The target is the carrier domain of nonribosomal peptide synthetase 9 from Aspergillus fumigatus.

Target sequence: APSNRVEQDLQRVWEQILGILLDSVGVEDSFFHLGGDSIIAMQVVAEARSRGLDHSVQDINQLKTIKAIANKIGDVQ

Starting minibinder sequence: SEEEEIERLLARAEELLREMELYGVPEYAYYMLEVFLEYFEEVVRAREEDPGYEEEFRRVRRFLEEQARQAEREIERARRRREREEQ

Predicted complex (target, then binder):
Amino acid sequence: APSNRVEQDLQRVWEQILGILLDSVGVEDSFFHLGGDSIIAMQVVAEARSRGLDHSVQDINQLKTIKAIANKIGDVQ
Amino acid sequence: SEEEEIERLLARAEELLREMELYGVPEYAYYMLEVFLEYFEEVVRAREEDPGYEEEFRRVRRFLEEQARQAEREIERARRRREREEQ
């Protein structure tokens, strides 16, 4: 379960873009195991930016999980 | 040449971002083009060092071209909306 606001916001974005039920994406689930690919990653990053969460497709490729990505966003915000 | 084609696509995308900002298109549309452009630039660089990126390069280039066409449509819609409001 999300432990902070950034994790919650990313969970909402991933569920919206991937078409997954609310509260079903775990913060340690791999983006790619959930069915994500590079095109979907670009959509996620774009949607996240519209909500004020700035990261990149490279971040998704390298960090893979909501928890890891949220830690990076929290460190630079 | 392919390098010239890449440079033209990059320049087109950058100009479209400026126009999208100018006409106030929806933020998600702006960020879609911006993110595709950024990732395309990364893939172009990665391909220079790793030929395994060739297929990703072609795929992302095609999607960036599609996003550029979508941005042109969004700009035109926004331009027409502004003109109606200013009459």

Every structure and every effect on binding described here is a computed prediction, not a measurement.

The first candidate changes the binder's tyrosine 28 to arginine, glutamate 42 to aspartate and phenylalanine 63 to tyrosine. With the starting design as the baseline, these mutations raise predicted affinity. On the binder's second helix, Arg28 gives up the tyrosine's contact with target Ala46 but adds a salt bridge to target Glu47, and Asp42 settles against target Gln58, which the glutamate only grazed. On the third helix, Tyr63 rests on target Ile39 as the phenylalanine did. The new charge pair is a plausible contributor, though no mutation is tested alone. All three carry forward as the reference, the best design so far.

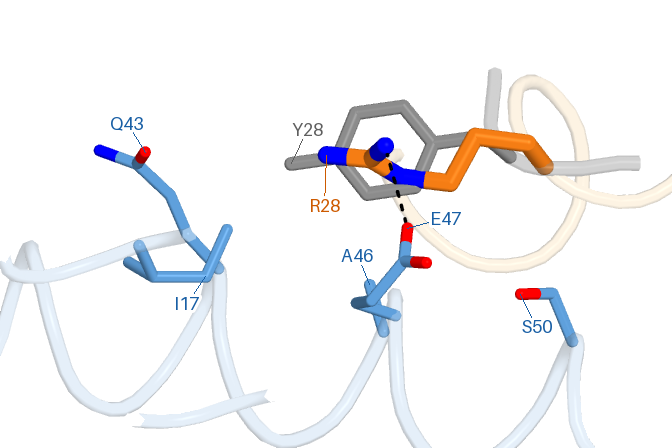
Tyrosine 28 to arginine near target Ala46 and Glu47, with the old side chain in gray, the new one in orange and target residues in blue. Throughout, dashed lines are the polar contacts of just the one model drawn; the text goes by what most predictions agree on, which may be fewer bonds.

For tyrosine 31 to aspartate, glutamate 38 to phenylalanine and glutamate 56 to tyrosine, the predicted binding call is a large loss. In the reference, Tyr31 lies across target Ala46, Arg49 and Ser50, Glu38 pairs with target Arg49, and Glu56 hydrogen-bonds to target Ser38. The candidate has no reliable placement on the target, so the damage cannot be traced to any one of these.

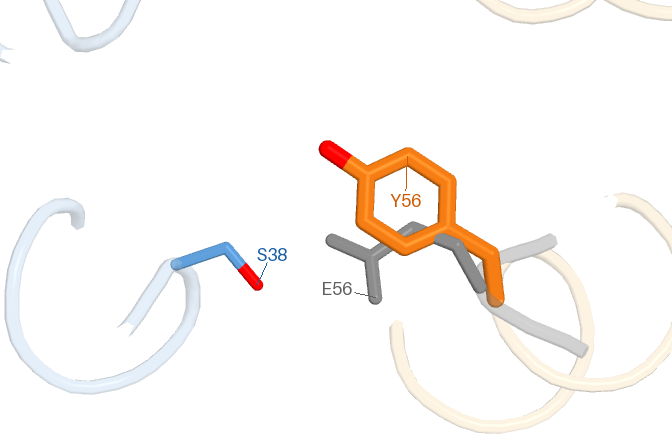
Glutamate 56 to tyrosine beside target Ser38, overlaid on the reference pose.

With methionine 32 to alanine, glutamate 34 to alanine and alanine 68 to valine, the binder seems in the model to bind less strongly than the reference. Met32 covers target Gln43 and Ala46, whereas alanine hardly reaches the latter. Ala34 cannot keep the salt bridge to target Arg49, and position 68 makes no lasting contact either way. Thinner coverage of the target is a likely cost.

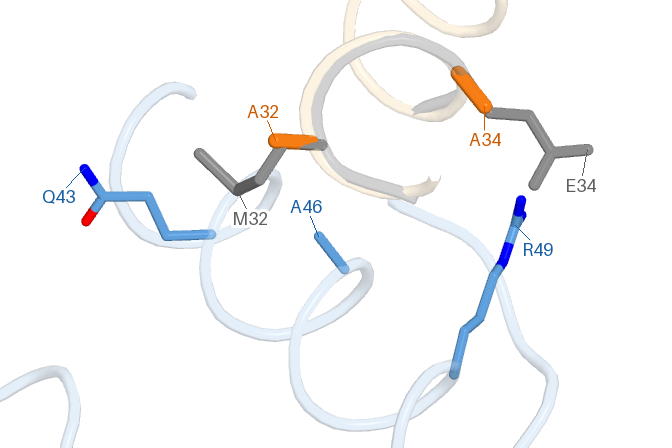
Methionine 32 to alanine and glutamate 34 to alanine, with target Gln43, Ala46 and Arg49.

Modeling suggests that, upon changing valine 35 to isoleucine, phenylalanine 36 to lysine and glutamate 56 to glutamine, the binder loses much of its affinity. Val35 normally nestles among target Met42, Val45, Ala46 and Arg49, with Phe36 also against that methionine. Now the binder docks differently: Ile35 meets target His33, Lys36 brushes target Ile20, His33 and Leu34, and Gln56 has no stable partner. Extra bulk and a charge at a largely nonpolar patch may disfavor the original fit.

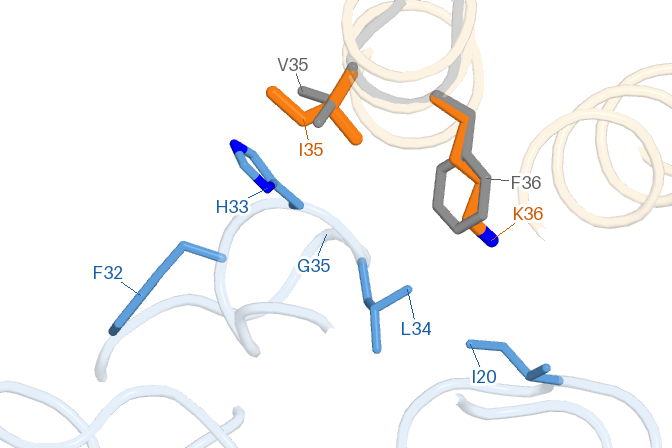
Valine 35 to isoleucine and phenylalanine 36 to lysine near target Ile20, His33 and Leu34, with the reference overlaid on the candidate's pose.

For the candidate with arginine 28 to lysine, tyrosine 31 to tryptophan and methionine 32 to isoleucine, we'd expect weaker binding than the reference's. Lys28 keeps the salt bridge to target Glu47 but no longer lies against it, and Trp31 reaches the same residues as the tyrosine. Ile32, like alanine earlier, loses target Gln43 and only skims Ala46, so a shorter, branched side chain may be a poor substitute here.

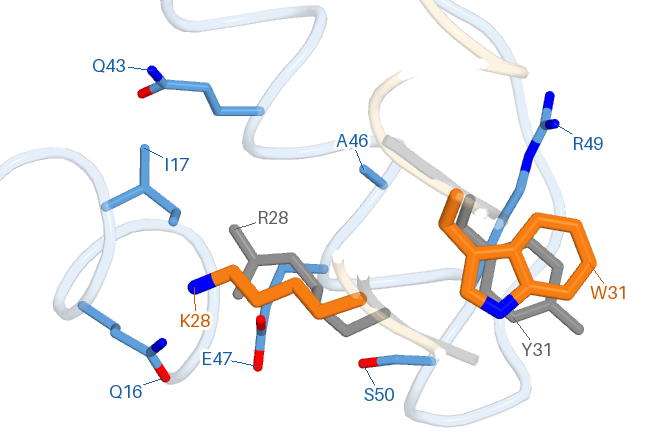
Tyrosine 31 to tryptophan and arginine 28 to lysine, with target Ala46, Glu47, Arg49 and Ser50.

Against the reference, arginine 59 to lysine keeps predicted affinity at about baseline. This third-helix arginine pairs with target Asp37 and leans on Ile39, while the lysine hydrogen-bonds to target Ser38 instead. The salt bridge appears replaceable, and the reference stands.

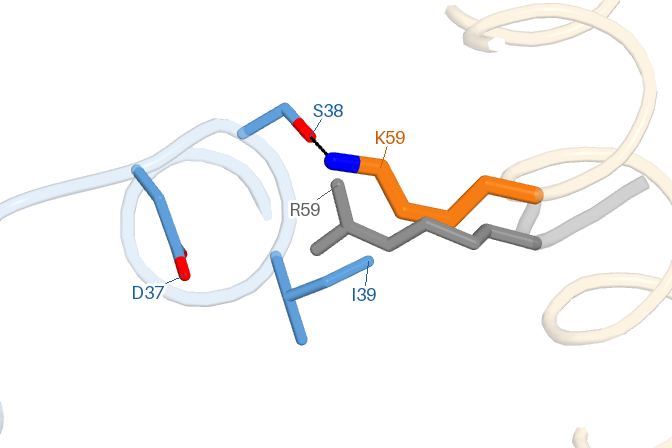
Arginine 59 to lysine, with target Asp37, Ser38 and Ile39.

The computed call for arginine 28 to tyrosine, valine 35 to tyrosine and arginine 59 to leucine is a heavy loss. No dependable pose emerges. The mutations remove the charges that paired with target Glu47 and Asp37, and put a large ring where valine fitted among target Met42, Val45, Ala46 and Arg49. Because the starting design docks with Tyr28, crowding at position 35 is a likelier suspect.

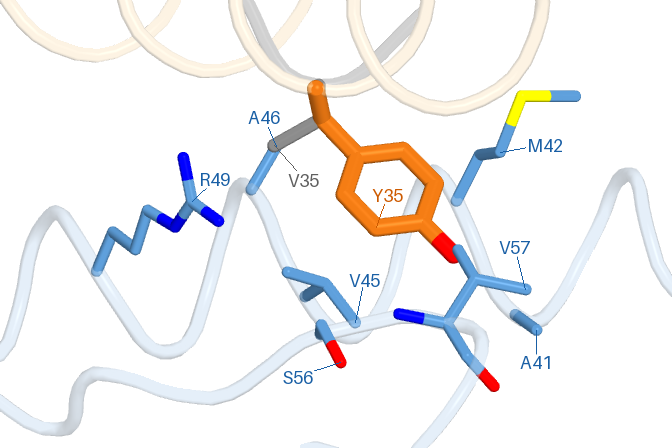
Valine 35 to tyrosine among target Met42, Val45, Ala46 and Arg49, overlaid on the reference pose.

A candidate with glutamate 34 to tryptophan, phenylalanine 36 to glutamine and arginine 59 to phenylalanine appears, by prediction, to bind far less strongly than the reference. The binder shifts to another pose, abandoning these positions' contacts with target Arg49, Met42, Asp37 and Ile39. Trp34 finds no steady partner, Gln36 hydrogen-bonds to the backbone of target Gln16, and Phe59 lands on target Arg51. These new contacts evidently do not compensate.

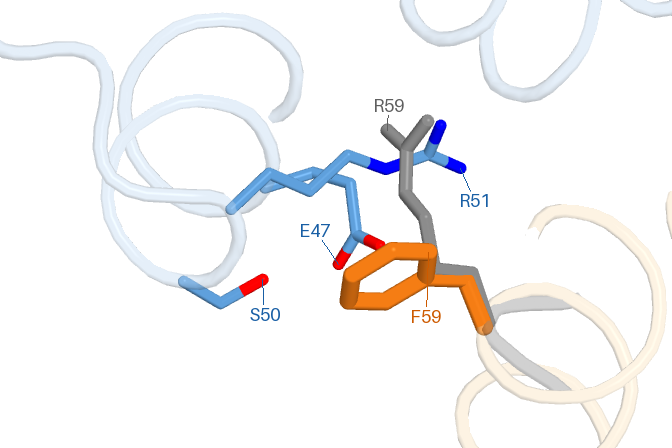
Arginine 59 to phenylalanine near target Glu47, Ser50 and Arg51, with the reference overlaid on the candidate's pose.

Upon changing glutamate 27 to isoleucine, the modeled binder retains roughly the same affinity. Glu27 only brushes target Ser50, and isoleucine makes no lasting contact. A hydrophobic side chain at this rim position seems to have nothing to bury against, and it is not kept.

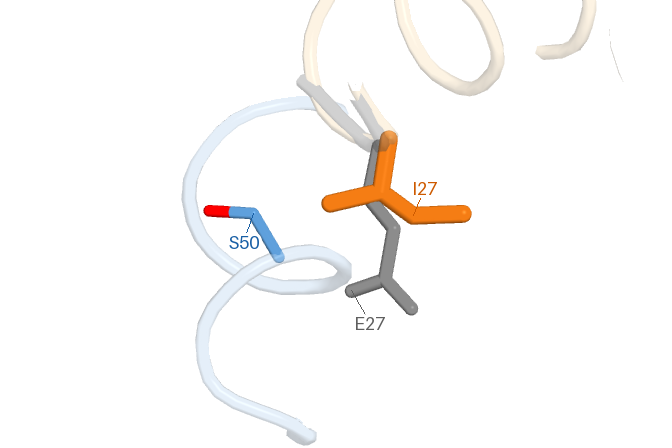
Glutamate 27 to isoleucine beside target Ser50.

For phenylalanine 36 to alanine, we'd expect binding to be much stronger than the reference's. The phenylalanine presses on target Met42, which alanine scarcely touches, but the binder's Tyr63 now packs against that methionine as well as target Ile39. The ring at 36 may have been obstructing a better fit, so removing a contact can help. This single mutation earns the credit, and the candidate becomes the reference.

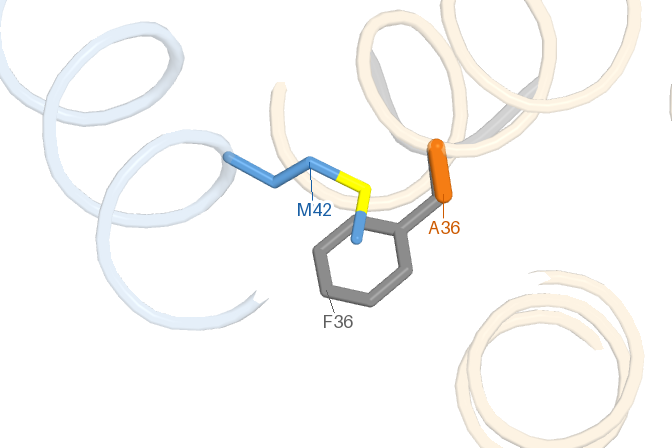
Phenylalanine 36 to alanine beside target Met42.

With this new baseline, tyrosine 31 to alanine, methionine 32 to arginine and arginine 59 to lysine leave predicted affinity about level. Ala31 and Arg32 both keep target Ala46, but contacts with target Arg49, Ser50 and Gln43 fall away. Arg59, which in this reference hydrogen-bonds to target Ser38 and rests on Ile39, gives way to a lysine that just grazes the latter. Arg28 also stops packing on target Glu47. The contacts do not explain why this costs so little, and nothing is adopted.

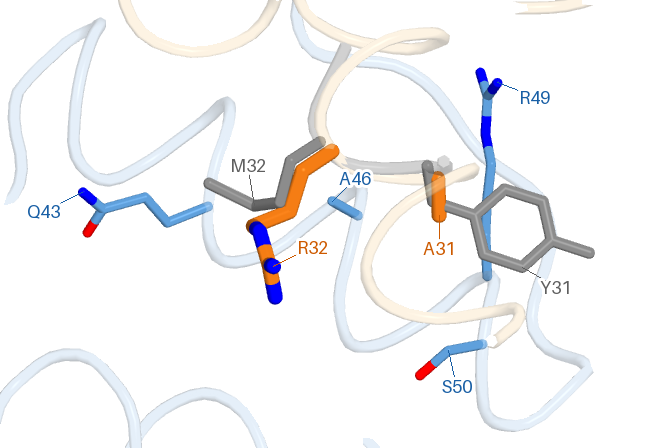
Tyrosine 31 to alanine and methionine 32 to arginine, with target Gln43, Ala46, Arg49 and Ser50.

For glutamate 27 to leucine, arginine 28 to leucine and valine 35 to leucine, the modeled call is a large loss. Leu27 has no steady contact, and Leu28 trades the salt bridge with target Glu47 for packing on Ala46. Leu35 keeps target Val45, Ala46 and Arg49, but both it and the binder's Val60 lose target Met42. Arg59 regains its pairing with target Asp37. A larger residue at 35 may hold the binder off the methionine, though the lost charge at 28 could matter too.

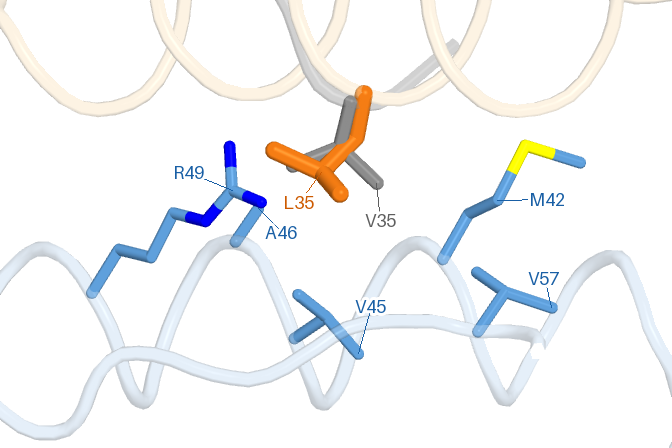
Valine 35 to leucine, with target Met42, Val45, Ala46 and Arg49.

Tried alone on the Ala36 reference, arginine 59 to lysine seems in the model to bind about as strongly. Lysine reproduces both the hydrogen bond to target Ser38 and the packing on Ile39, so either long, basic side chain appears to serve. Arginine stays.

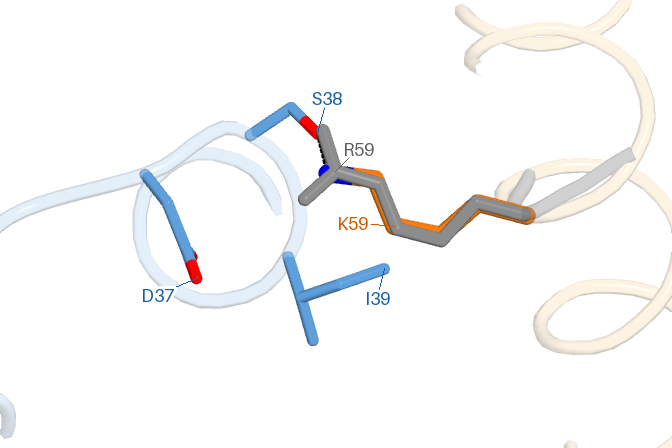
Arginine 59 to lysine beside target Asp37, Ser38 and Ile39.

Modeling suggests that, with tyrosine 31 to glutamate, aspartate 42 to glutamine and tyrosine 63 to asparagine, the binder loses affinity. Glu31 keeps target Ala46 and Arg49 but not Ser50, and Gln42 lacks the hydrogen bond that Asp42 makes to target Gln58. Asn63 still touches target Ile39 and Met42, though a small amide probably covers them less well than a ring. Val60 again leaves target Met42, and new contacts from Glu27 to target Ser50 and Arg28 to target Ala46 do not make up the difference.

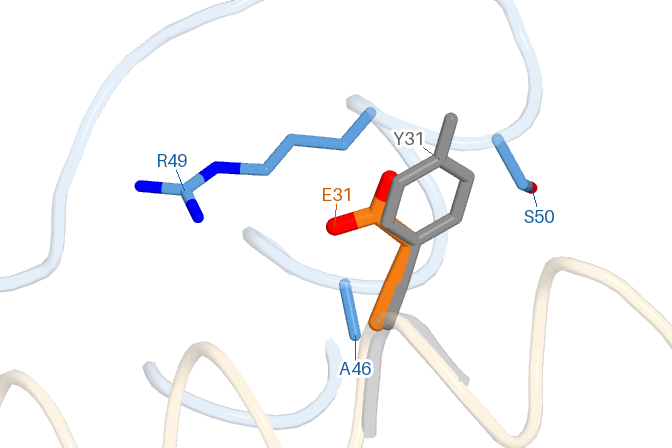
Tyrosine 31 to glutamate, with target Ala46, Arg49 and Ser50.

For glutamate 27 to methionine, glutamate 34 to alanine and arginine 59 to glutamine, we'd expect binding on par with the reference's. Met27 has no stable partner, Ala34 drops the salt bridge to target Arg49, and Gln59 only skims target Ile39. Both position 59 and Tyr39 lose target Ser38. These contacts look dispensable, which hints that the earlier loss involving Ala34 came from its companion mutations. The reference is unchanged.

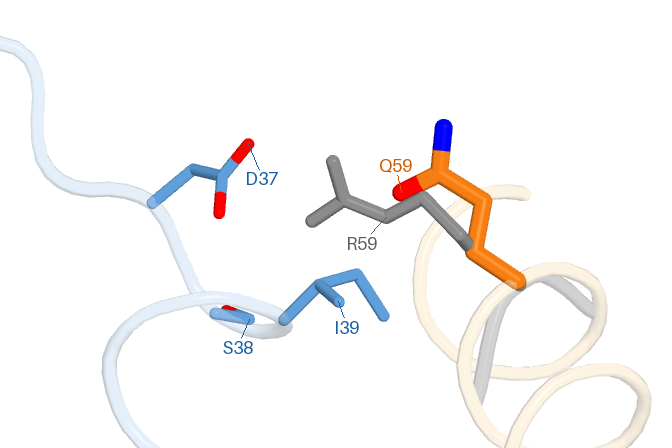
Arginine 59 to glutamine, with target Asp37, Ser38 and Ile39.

Relative to the reference, glutamate 38 to leucine, tyrosine 39 to lysine and tyrosine 63 to leucine sharply lower predicted affinity. The model finds no trustworthy pose. Gone are Glu38's salt bridge to target Arg49, the Tyr39 ring against target Ser38, Met42 and Val57, and the Tyr63 ring against target Ile39 and Met42. Lysine probably suits this mostly nonpolar surface poorly, but the effects cannot be separated.

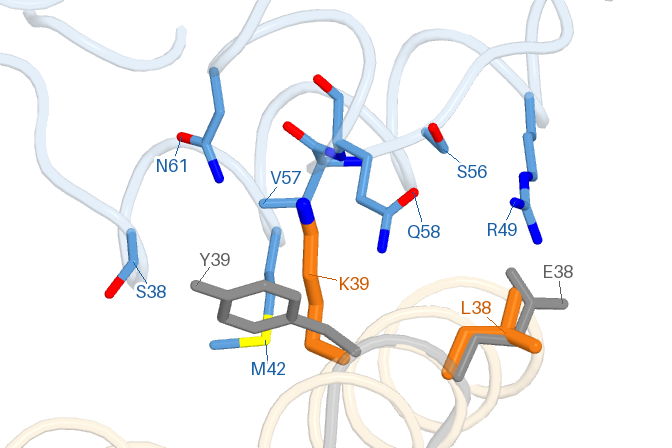
Tyrosine 39 to lysine and glutamate 38 to leucine near target Met42, Arg49 and Val57, overlaid on the reference pose.

The predicted call for tyrosine 31 to leucine, tyrosine 39 to phenylalanine and tyrosine 63 to methionine is a large loss. Each replacement touches the same target residues as its tyrosine, and only Val60's packing on target Met42 disappears. The contacts hardly explain so large a drop, though the shape or hydroxyl groups of the tyrosines may matter.

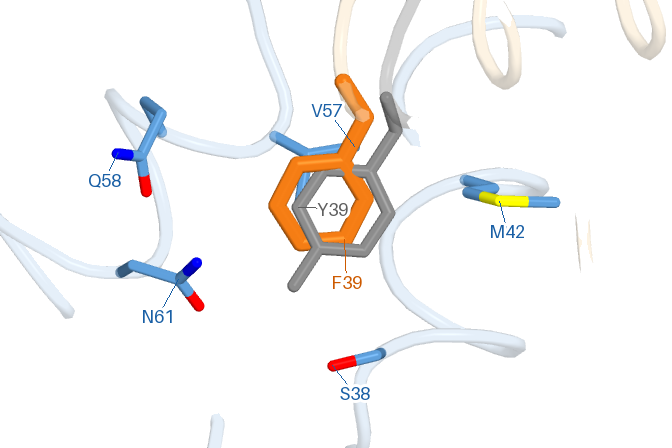
Tyrosine 39 to phenylalanine, with target Ser38, Met42 and Val57.

The best design overall is the phenylalanine 36 to alanine candidate, which also carries Arg28, Asp42 and Tyr63 and is predicted to bind far better than the start.

Final sequence: SEEEEIERLLARAEELLREMELYGVPERAYYMLEVALEYFEDVVRAREEDPGYEEEFRRVRRYLEEQARQAEREIERARRRREREEQ

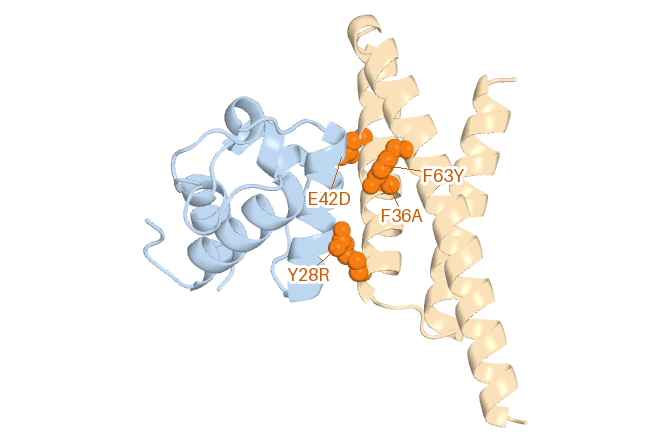
The final complex, with the target in pale blue, the binder in pale orange and side chains that differ from the start as orange spheres.

The predictions favor a binder that fits closely around target Met42 and the neighboring Ile39, Val45, Ala46 and Val57. That means a compact valine at 35, tyrosines at 39 and 63, packing from Val60, and a small alanine at 36, the only improvement traced to a single mutation. Around this core, they favor Arg28 opposite target Glu47, Glu38 opposite target Arg49, Asp42 at target Gln58 and Glu56 at target Ser38, although these were only varied alongside other positions.

Tyr31 and Met32 cover target Ala46 but can give way to alanine and arginine with little predicted change, and positions 27, 34 and 59 also have some latitude. The predictions argue against larger residues at 35, phenylalanine or long polar side chains at 36, and combinations that strip out the tyrosines at 39 and 63 or the charges at 28 and 38.